The target was a RidA family protein from Alphaproteobacteria.

Target sequence: TLDSEGQTDDILHQIVVLLADLGTDKTRILSVQIFLTDINEIGNMNKAWDVWLDTGHKPARATVEAKLADPDWRVEITAIAALR

Starting antibody Fv, with heavy (H:) and light (L:) chains each numbered sequentially: VH: DVQLQESGPSLVKPSQTLSLTCSVTGDSDSVRYVSWIRKFPGNRLEYMGYVPRSGLTYYNPSLKSRISITRDTSKNQYYLDLNSVTTEDTATYYCANQNYSYWGQGTLVTVSA VL: DIVLTQSPATLSVTPGNSVSLSCRASQSLDGYLHWYQQKSHESPRLLIKAASESVSGIPSRFSGSGSGTDFTLSINSVETEDFGMYFCQQDLTLPYTFGGGTKLEIK

Structure prediction before any mutation:
Amino acid sequence: TLDSEGQTDDILHQIVVLLADLGTDKTRILSVQIFLTDINEIGNMNKAWDVWLDTGHKPARATVEAKLADPDWRVEITAIAALR
Amino acid sequence: DVQLQESGPSLVKPSQTLSLTCSVTGDSDSVRYVSWIRKFPGNRLEYMGYVPRSGLTYYNPSLKSRISITRDTSKNQYYLDLNSVTTEDTATYYCANQNYSYWGQGTLVTVSA
Amino acid sequence: DIVLTQSPATLSVTPGNSVSLSCRASQSLDGYLHWYQQKSHESPRLLIKAASESVSGIPSRFSGSGSGTDFTLSINSVETEDFGMYFCQQDLTLPYTFGGGTKLEIK
């Protein structure tokens, strides 16, 4: 299974692709909630985050520790984005 | 500091598979994924795709079914395979890290009978 | 795909003079636009990230401006080492794309 950095890369990749399919983009992300199974992995999660969402408009973001529905999941991310 | 270097054949015949390796040295753990970019004669650049250390690979739709980008993280190597090449695939091929601050020197691949 | 149109295709300049290179995007990039230099027989080198952010090791004579769809790379007091190709690139959405380039050459 992927570590939190790899899972974050996959999630953000999928979000960027989904936004493009919907005719919008990552600058239209308004709010993000990040759930980690281990909060000490926030640094690894941020390494992936910073590659995808660096400058420009930054979404409101909250990161918390939580037990997730699948034992293989280390990261879950939910996002609210505006259409263009 | 990080160094990237492309290696592979400089000449490939039409219909064959072009196979290249990007080797990462130095602070290789700081490289989160590698992108492949090619420059055609006439200075046109094309983004081919990327592969992270783990997780999903992205391929430019223009290359669909012909492209495969893989990795061996234990060797700090990233691989490009481009199938069924034609002379239109003649280009200089580069690998670059996730924010493009480090690029390999590039390798010219000529596709010719 | 987002199209980046660079102009002019070729810009001739006497060293010591200043120049501006244009990159226009087919849709708003919100600053997800980067500039690269490529000299003969070298790989591209990142000059400006995020439209206007400086990059470590790049001379201060290089600066970027613009947002939305119109971006400019400025070179104050061009030096002989600056001649070569300049590309803009967007990473707002996949596939990432590059402009066609501007050749900076000695007048």

All structures and binding effects described here were computed, not measured.

The first candidate carried L:L92K, which was predicted to be tolerated, with binding essentially unchanged. In the light chain's CDR3, leucine had rested against target D25. Lysine kept that contact and reached target T27, while L:T93 gained a hydrogen bond to target D25 and L:L94 met target A20. Despite the opposite charges, no salt bridge appeared between the lysine and the aspartate. The starting design remained the baseline.

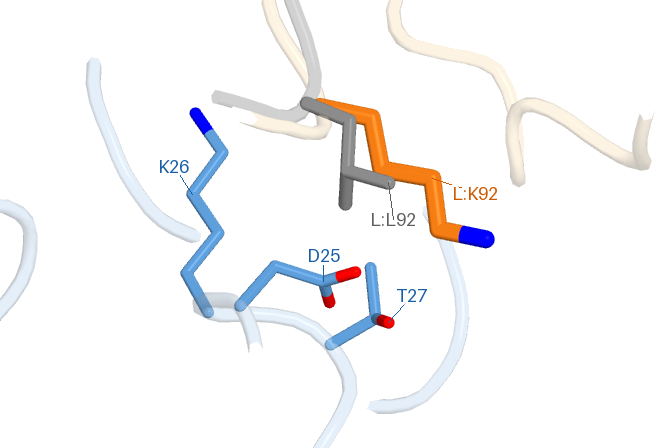
L:L92K beside target D25, K26 and T27, with the old side chain in gray, the new one in orange and target residues in blue. The close-ups each come from a single predicted structure, whose polar contacts are dashed; the text goes by what most predictions agree on, which may be fewer bonds.

With L:D91W, one position earlier in the loop, predicted binding was far stronger. Aspartate had offered only a backbone hydrogen bond to target K26. Tryptophan preserved it and laid its indole against target W52, L53 and T55. Nearby, L:Y32 gained packing and a hydrogen bond to the backbone at target L53, and L:L92 met target K26. Covering this largely nonpolar patch with a broad ring, in place of a small charged group, probably explained the gain. This candidate became the baseline.

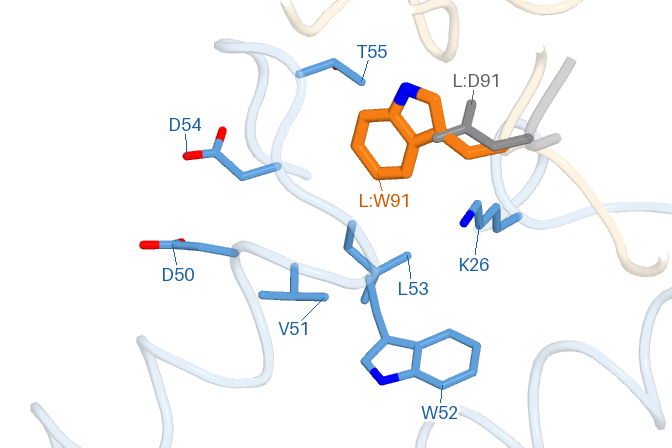
L:D91W with target K26, W52, L53 and T55.

Combining H:Q98F+L:Q27F gave a poorer predicted binder. In the heavy chain's CDR3, glutamine had packed against target V51, which phenylalanine only grazed. In the light chain's CDR1, the other phenylalanine settled against target R84, where glutamine had made little contact. Meanwhile, L:A50, L:W91 and L:L92 lost their packing on target T55, L53 and K26, respectively. That loosening may have outweighed the new contact, but neither swap could be blamed alone, and the pair was dropped.

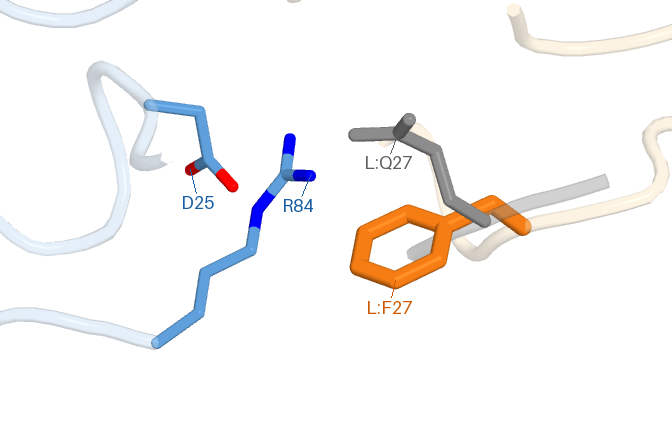
L:Q27F with target D25 and R84.

H:Y58F+L:L92P was predicted to be severely damaging. H:Y58, in the heavy chain's CDR2, had lain against target H13, and L:L92 against target D25 and K26. The candidate could not be placed reliably on the target, so its contacts were unknown. Since lysine had been tolerated at L:92, proline's backbone constraint might have distorted the loop carrying L:W91, although loss of the tyrosine hydroxyl could also have mattered. Neither swap was kept.

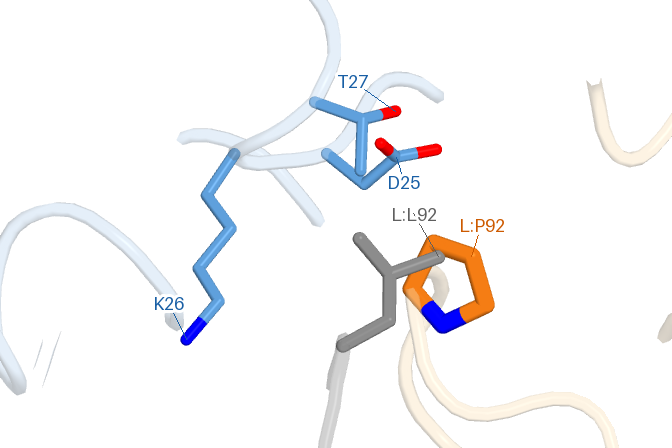
L:L92P with target D25, K26 and T27.

Next came H:G55S+L:A50D, and computed binding went down. Serine, like the glycine before it in the heavy chain's CDR2, only skimmed the target. Aspartate retained alanine's contact with target T55 from the light chain's CDR2, but brought a negative charge near target D54. Although H:L56 and L:W91 gained contacts, H:R32, H:Y58 and H:Q98 lost packing on target A48, H13 and V51, respectively. Charge repulsion or the loss of glycine's flexibility could have been responsible. The baseline stood.

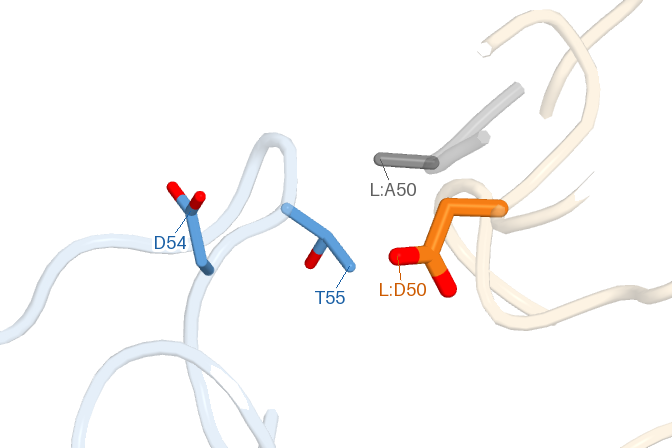
L:A50D with target D54 and T55.

For L:L29N+L:Y96I, predicted affinity was far lower, and the pair was discarded. L:L29 in CDR1 had only brushed target T27, as had L:Y96 in CDR3 with target K26 and W52. Such faint contacts did not explain the drop, and no dependable model of the new complex emerged. Either residue may have been supporting the antibody's own loops.

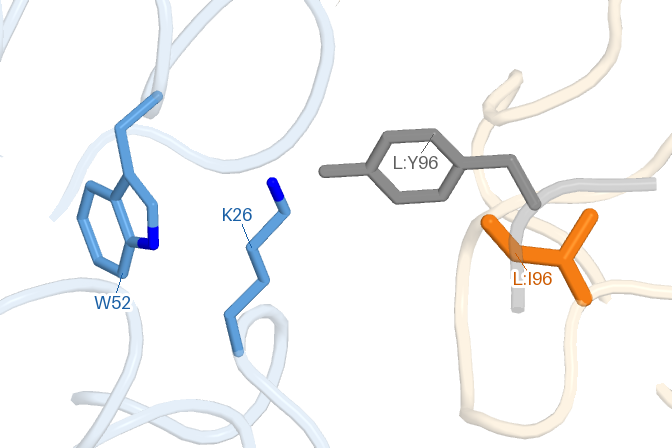
L:Y96I with target K26 and W52.

The single swap L:D30K made predicted binding much weaker. This CDR1 aspartate had packed against target T27 and, in the starting design, had also hydrogen-bonded to target H57. With lysine, the binding geometry was uncertain. A longer side chain of opposite charge may have been a poor fit near target K26 and H57, though size and charge could not be separated. Aspartate stayed.

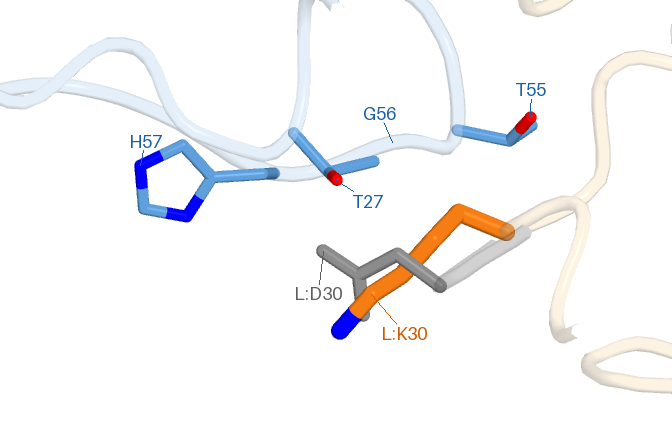
L:D30K with target T27, T55, G56 and H57.

H:P52L+H:Q98F was predicted to be advantageous. Proline in CDR2 had made no consistent contact, whereas leucine packed against D9, D10 and H13 on a target helix. Phenylalanine maintained glutamine's contact with target V51. H:S54 gained a hydrogen bond to target D10 and L:L94 met target V16, while H:Y58, L:W91 and L:L92 gave up packing on target H13, L53 and K26, respectively. Leucine's reach to the helix was a plausible explanation, but neither swap was tested alone. Both were carried into the new baseline.

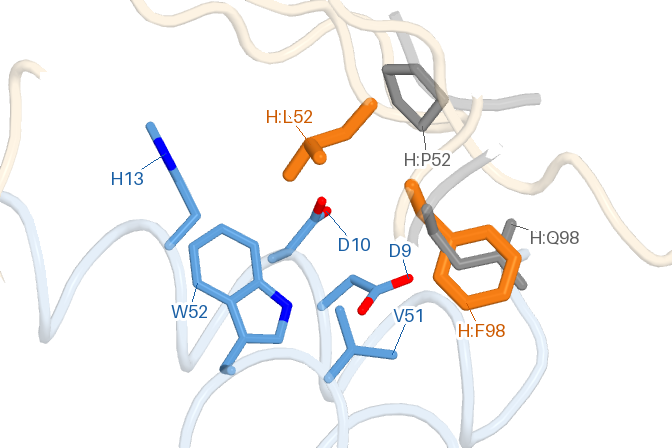
H:P52L+H:Q98F with target D9, D10, H13, V51 and W52.

Changing that leucine again, with H:L52Y, produced a far poorer predicted binder. Leucine had fitted against target D9, D10 and H13, but the tyrosine candidate had no trustworthy bound arrangement to compare. Its long, rigid ring may have been too bulky for the space beside the helix. The baseline was retained.

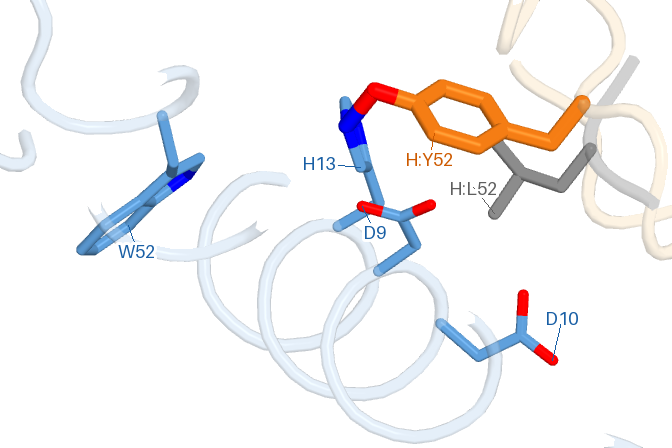
H:L52Y with target D9, D10, H13 and W52.

With H:L52H, computed binding went down sharply, and again the complex could not be modelled with confidence. Histidine is smaller than tyrosine, so bulk alone seemed an incomplete explanation. Both have flat rings bearing polar groups, suggesting that the surface formed by target D9, D10 and H13 preferred a branched, nonpolar side chain. Leucine remained in place.

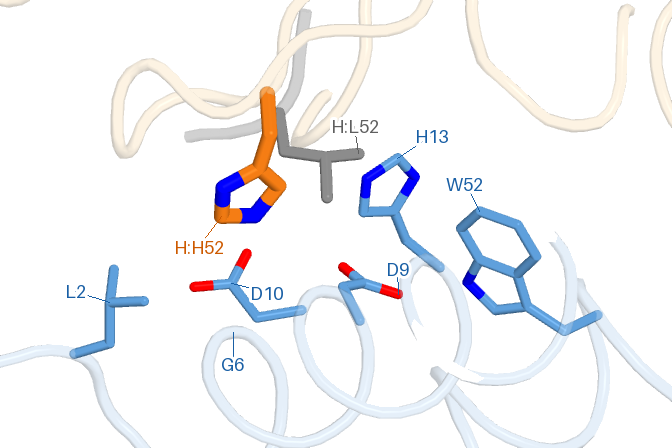
H:L52H laid onto the baseline's pose, with target D9, D10, H13 and W52.

H:R32N left predicted affinity about level. In CDR1, arginine had formed salt bridges with target E5 and D9 and packed against target E5 and A48. Asparagine hydrogen-bonded to the same acidic residues and still lay against target E5. Neutral hydrogen bonds apparently could stand in for the charge pairing here. With no clear gain, the baseline kept arginine.

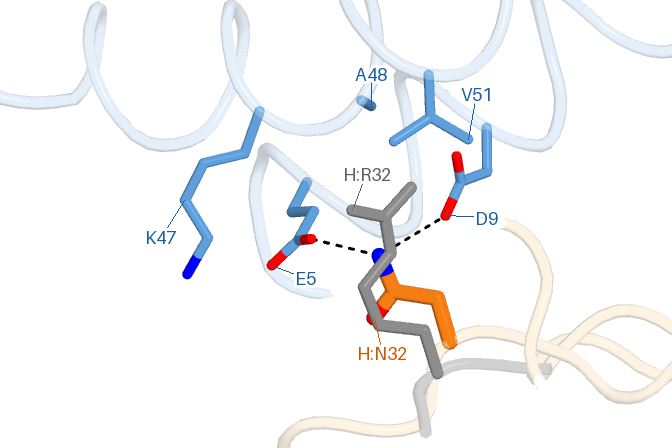
H:R32N with target E5, D9 and A48.

After H:Y50F, predicted binding was weaker. This CDR2 tyrosine had hydrogen-bonded to target H13 and packed against target H13 and W52. Phenylalanine, lacking the hydroxyl, kept only the packing on the histidine. H:Y33 also lost contact with target D9 and W52, and H:R53 lost its salt bridge to target D3, although L:W91 gained packing on target K26. The hydroxyl probably helped to seat this part of the heavy chain, and tyrosine was retained.

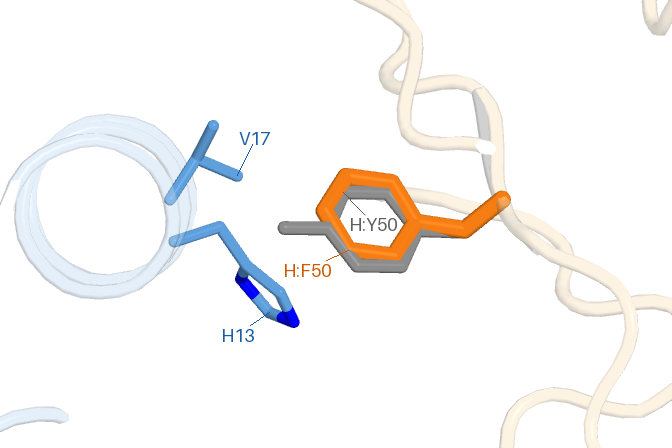
H:Y50F with target H13 and V17, the baseline binder laid onto the candidate's pose.

L:L29I was predicted to be damaging and was not adopted. Leucine's marginal contact with target T27 disappeared with isoleucine. Farther away, L:L92 regained target K26, but H:Y33 lost target D9 and W52, and L:A50 lost target T55. These changes suggested an indirect role for leucine in shaping its loop, consistent with the earlier candidate containing L:L29N.

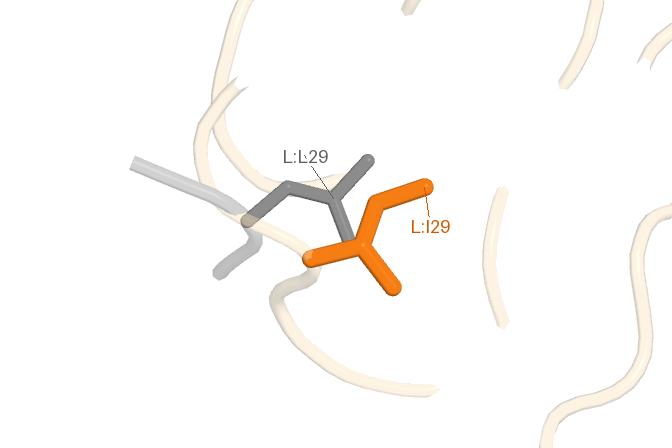
L:L29I, with no target residue close enough to be drawn.

The pair H:R53F+L:Q27F was predicted to be tolerated, with no clear change either way. In the heavy chain's CDR2, arginine's salt bridge to target D3 gave way to phenylalanine packing on target L2. At L:27, glutamine's glancing contact with target D25 was replaced by packing on target R84. Target W52 gained contact with H:L52 and lost it with H:Y33. These exchanges either balanced or mattered little, and the baseline stayed.

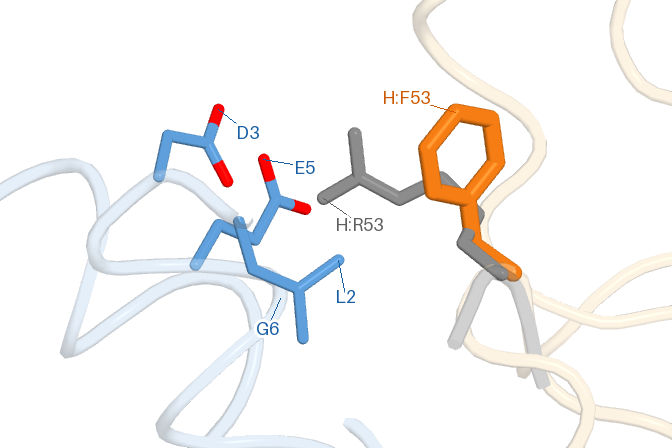
H:R53F with target L2, D3, E5 and G6.

With H:R53D, computed binding hardly moved. The salt bridge to target D3 vanished and aspartate found no lasting partner, while L:W91 regained packing on target L53. Since even charge reversal was tolerated, the bridge probably contributed little, as is common for ion pairs exposed to water. The swap was not carried forward.

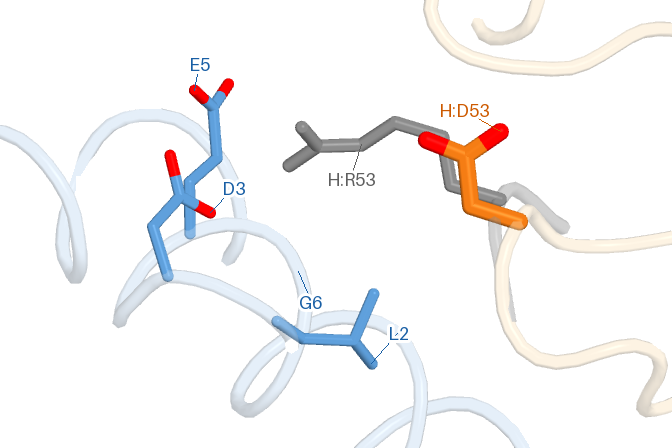
H:R53D with target L2, D3, E5 and G6.

The best design overall carried H:P52L+H:Q98F+L:D91W. It was a far better predicted binder than the starting antibody, and its interface was modelled with confidence.

Final sequence: VH: DVQLQESGPSLVKPSQTLSLTCSVTGDSDSVRYVSWIRKFPGNRLEYMGYVLRSGLTYYNPSLKSRISITRDTSKNQYYLDLNSVTTEDTATYYCANFNYSYWGQGTLVTVSA VL: DIVLTQSPATLSVTPGNSVSLSCRASQSLDGYLHWYQQKSHESPRLLIKAASESVSGIPSRFSGSGSGTDFTLSINSVETEDFGMYFCQQWLTLPYTFGGGTKLEIK

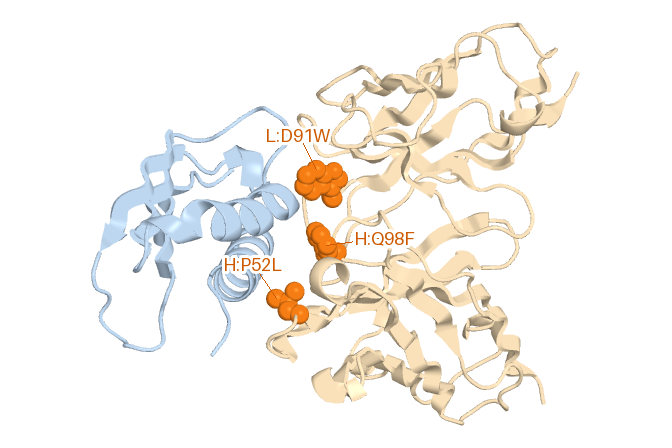
The final complex, with the target in pale blue, the binder in pale orange and the side chains of H:L52, H:F98 and L:W91 as orange spheres.

Taken together, the predictions favored a large aromatic side chain at L:91, where tryptophan covered target W52 and T55 while keeping the backbone hydrogen bond to target K26, with L:Y32 packed alongside. Against the target helix bearing D9, D10 and H13, they favored a branched, nonpolar leucine at H:52 and a hydrogen-bonding tyrosine at H:50. Phenylalanine at H:98 lay against target V51, though its own benefit was unresolved. There was more freedom at H:32, where arginine or asparagine could engage target E5 and D9, and at H:53, where charge seemed unimportant.

The predictions argued against tyrosine or histidine at H:52, removing the hydroxyl at H:50, lysine in place of L:D30, and disturbing L:L29, however slight its contact with the target. L:L92P, L:A50D and L:Y96I also warranted caution, although each lowered predicted binding only as part of a pair and was never tested alone.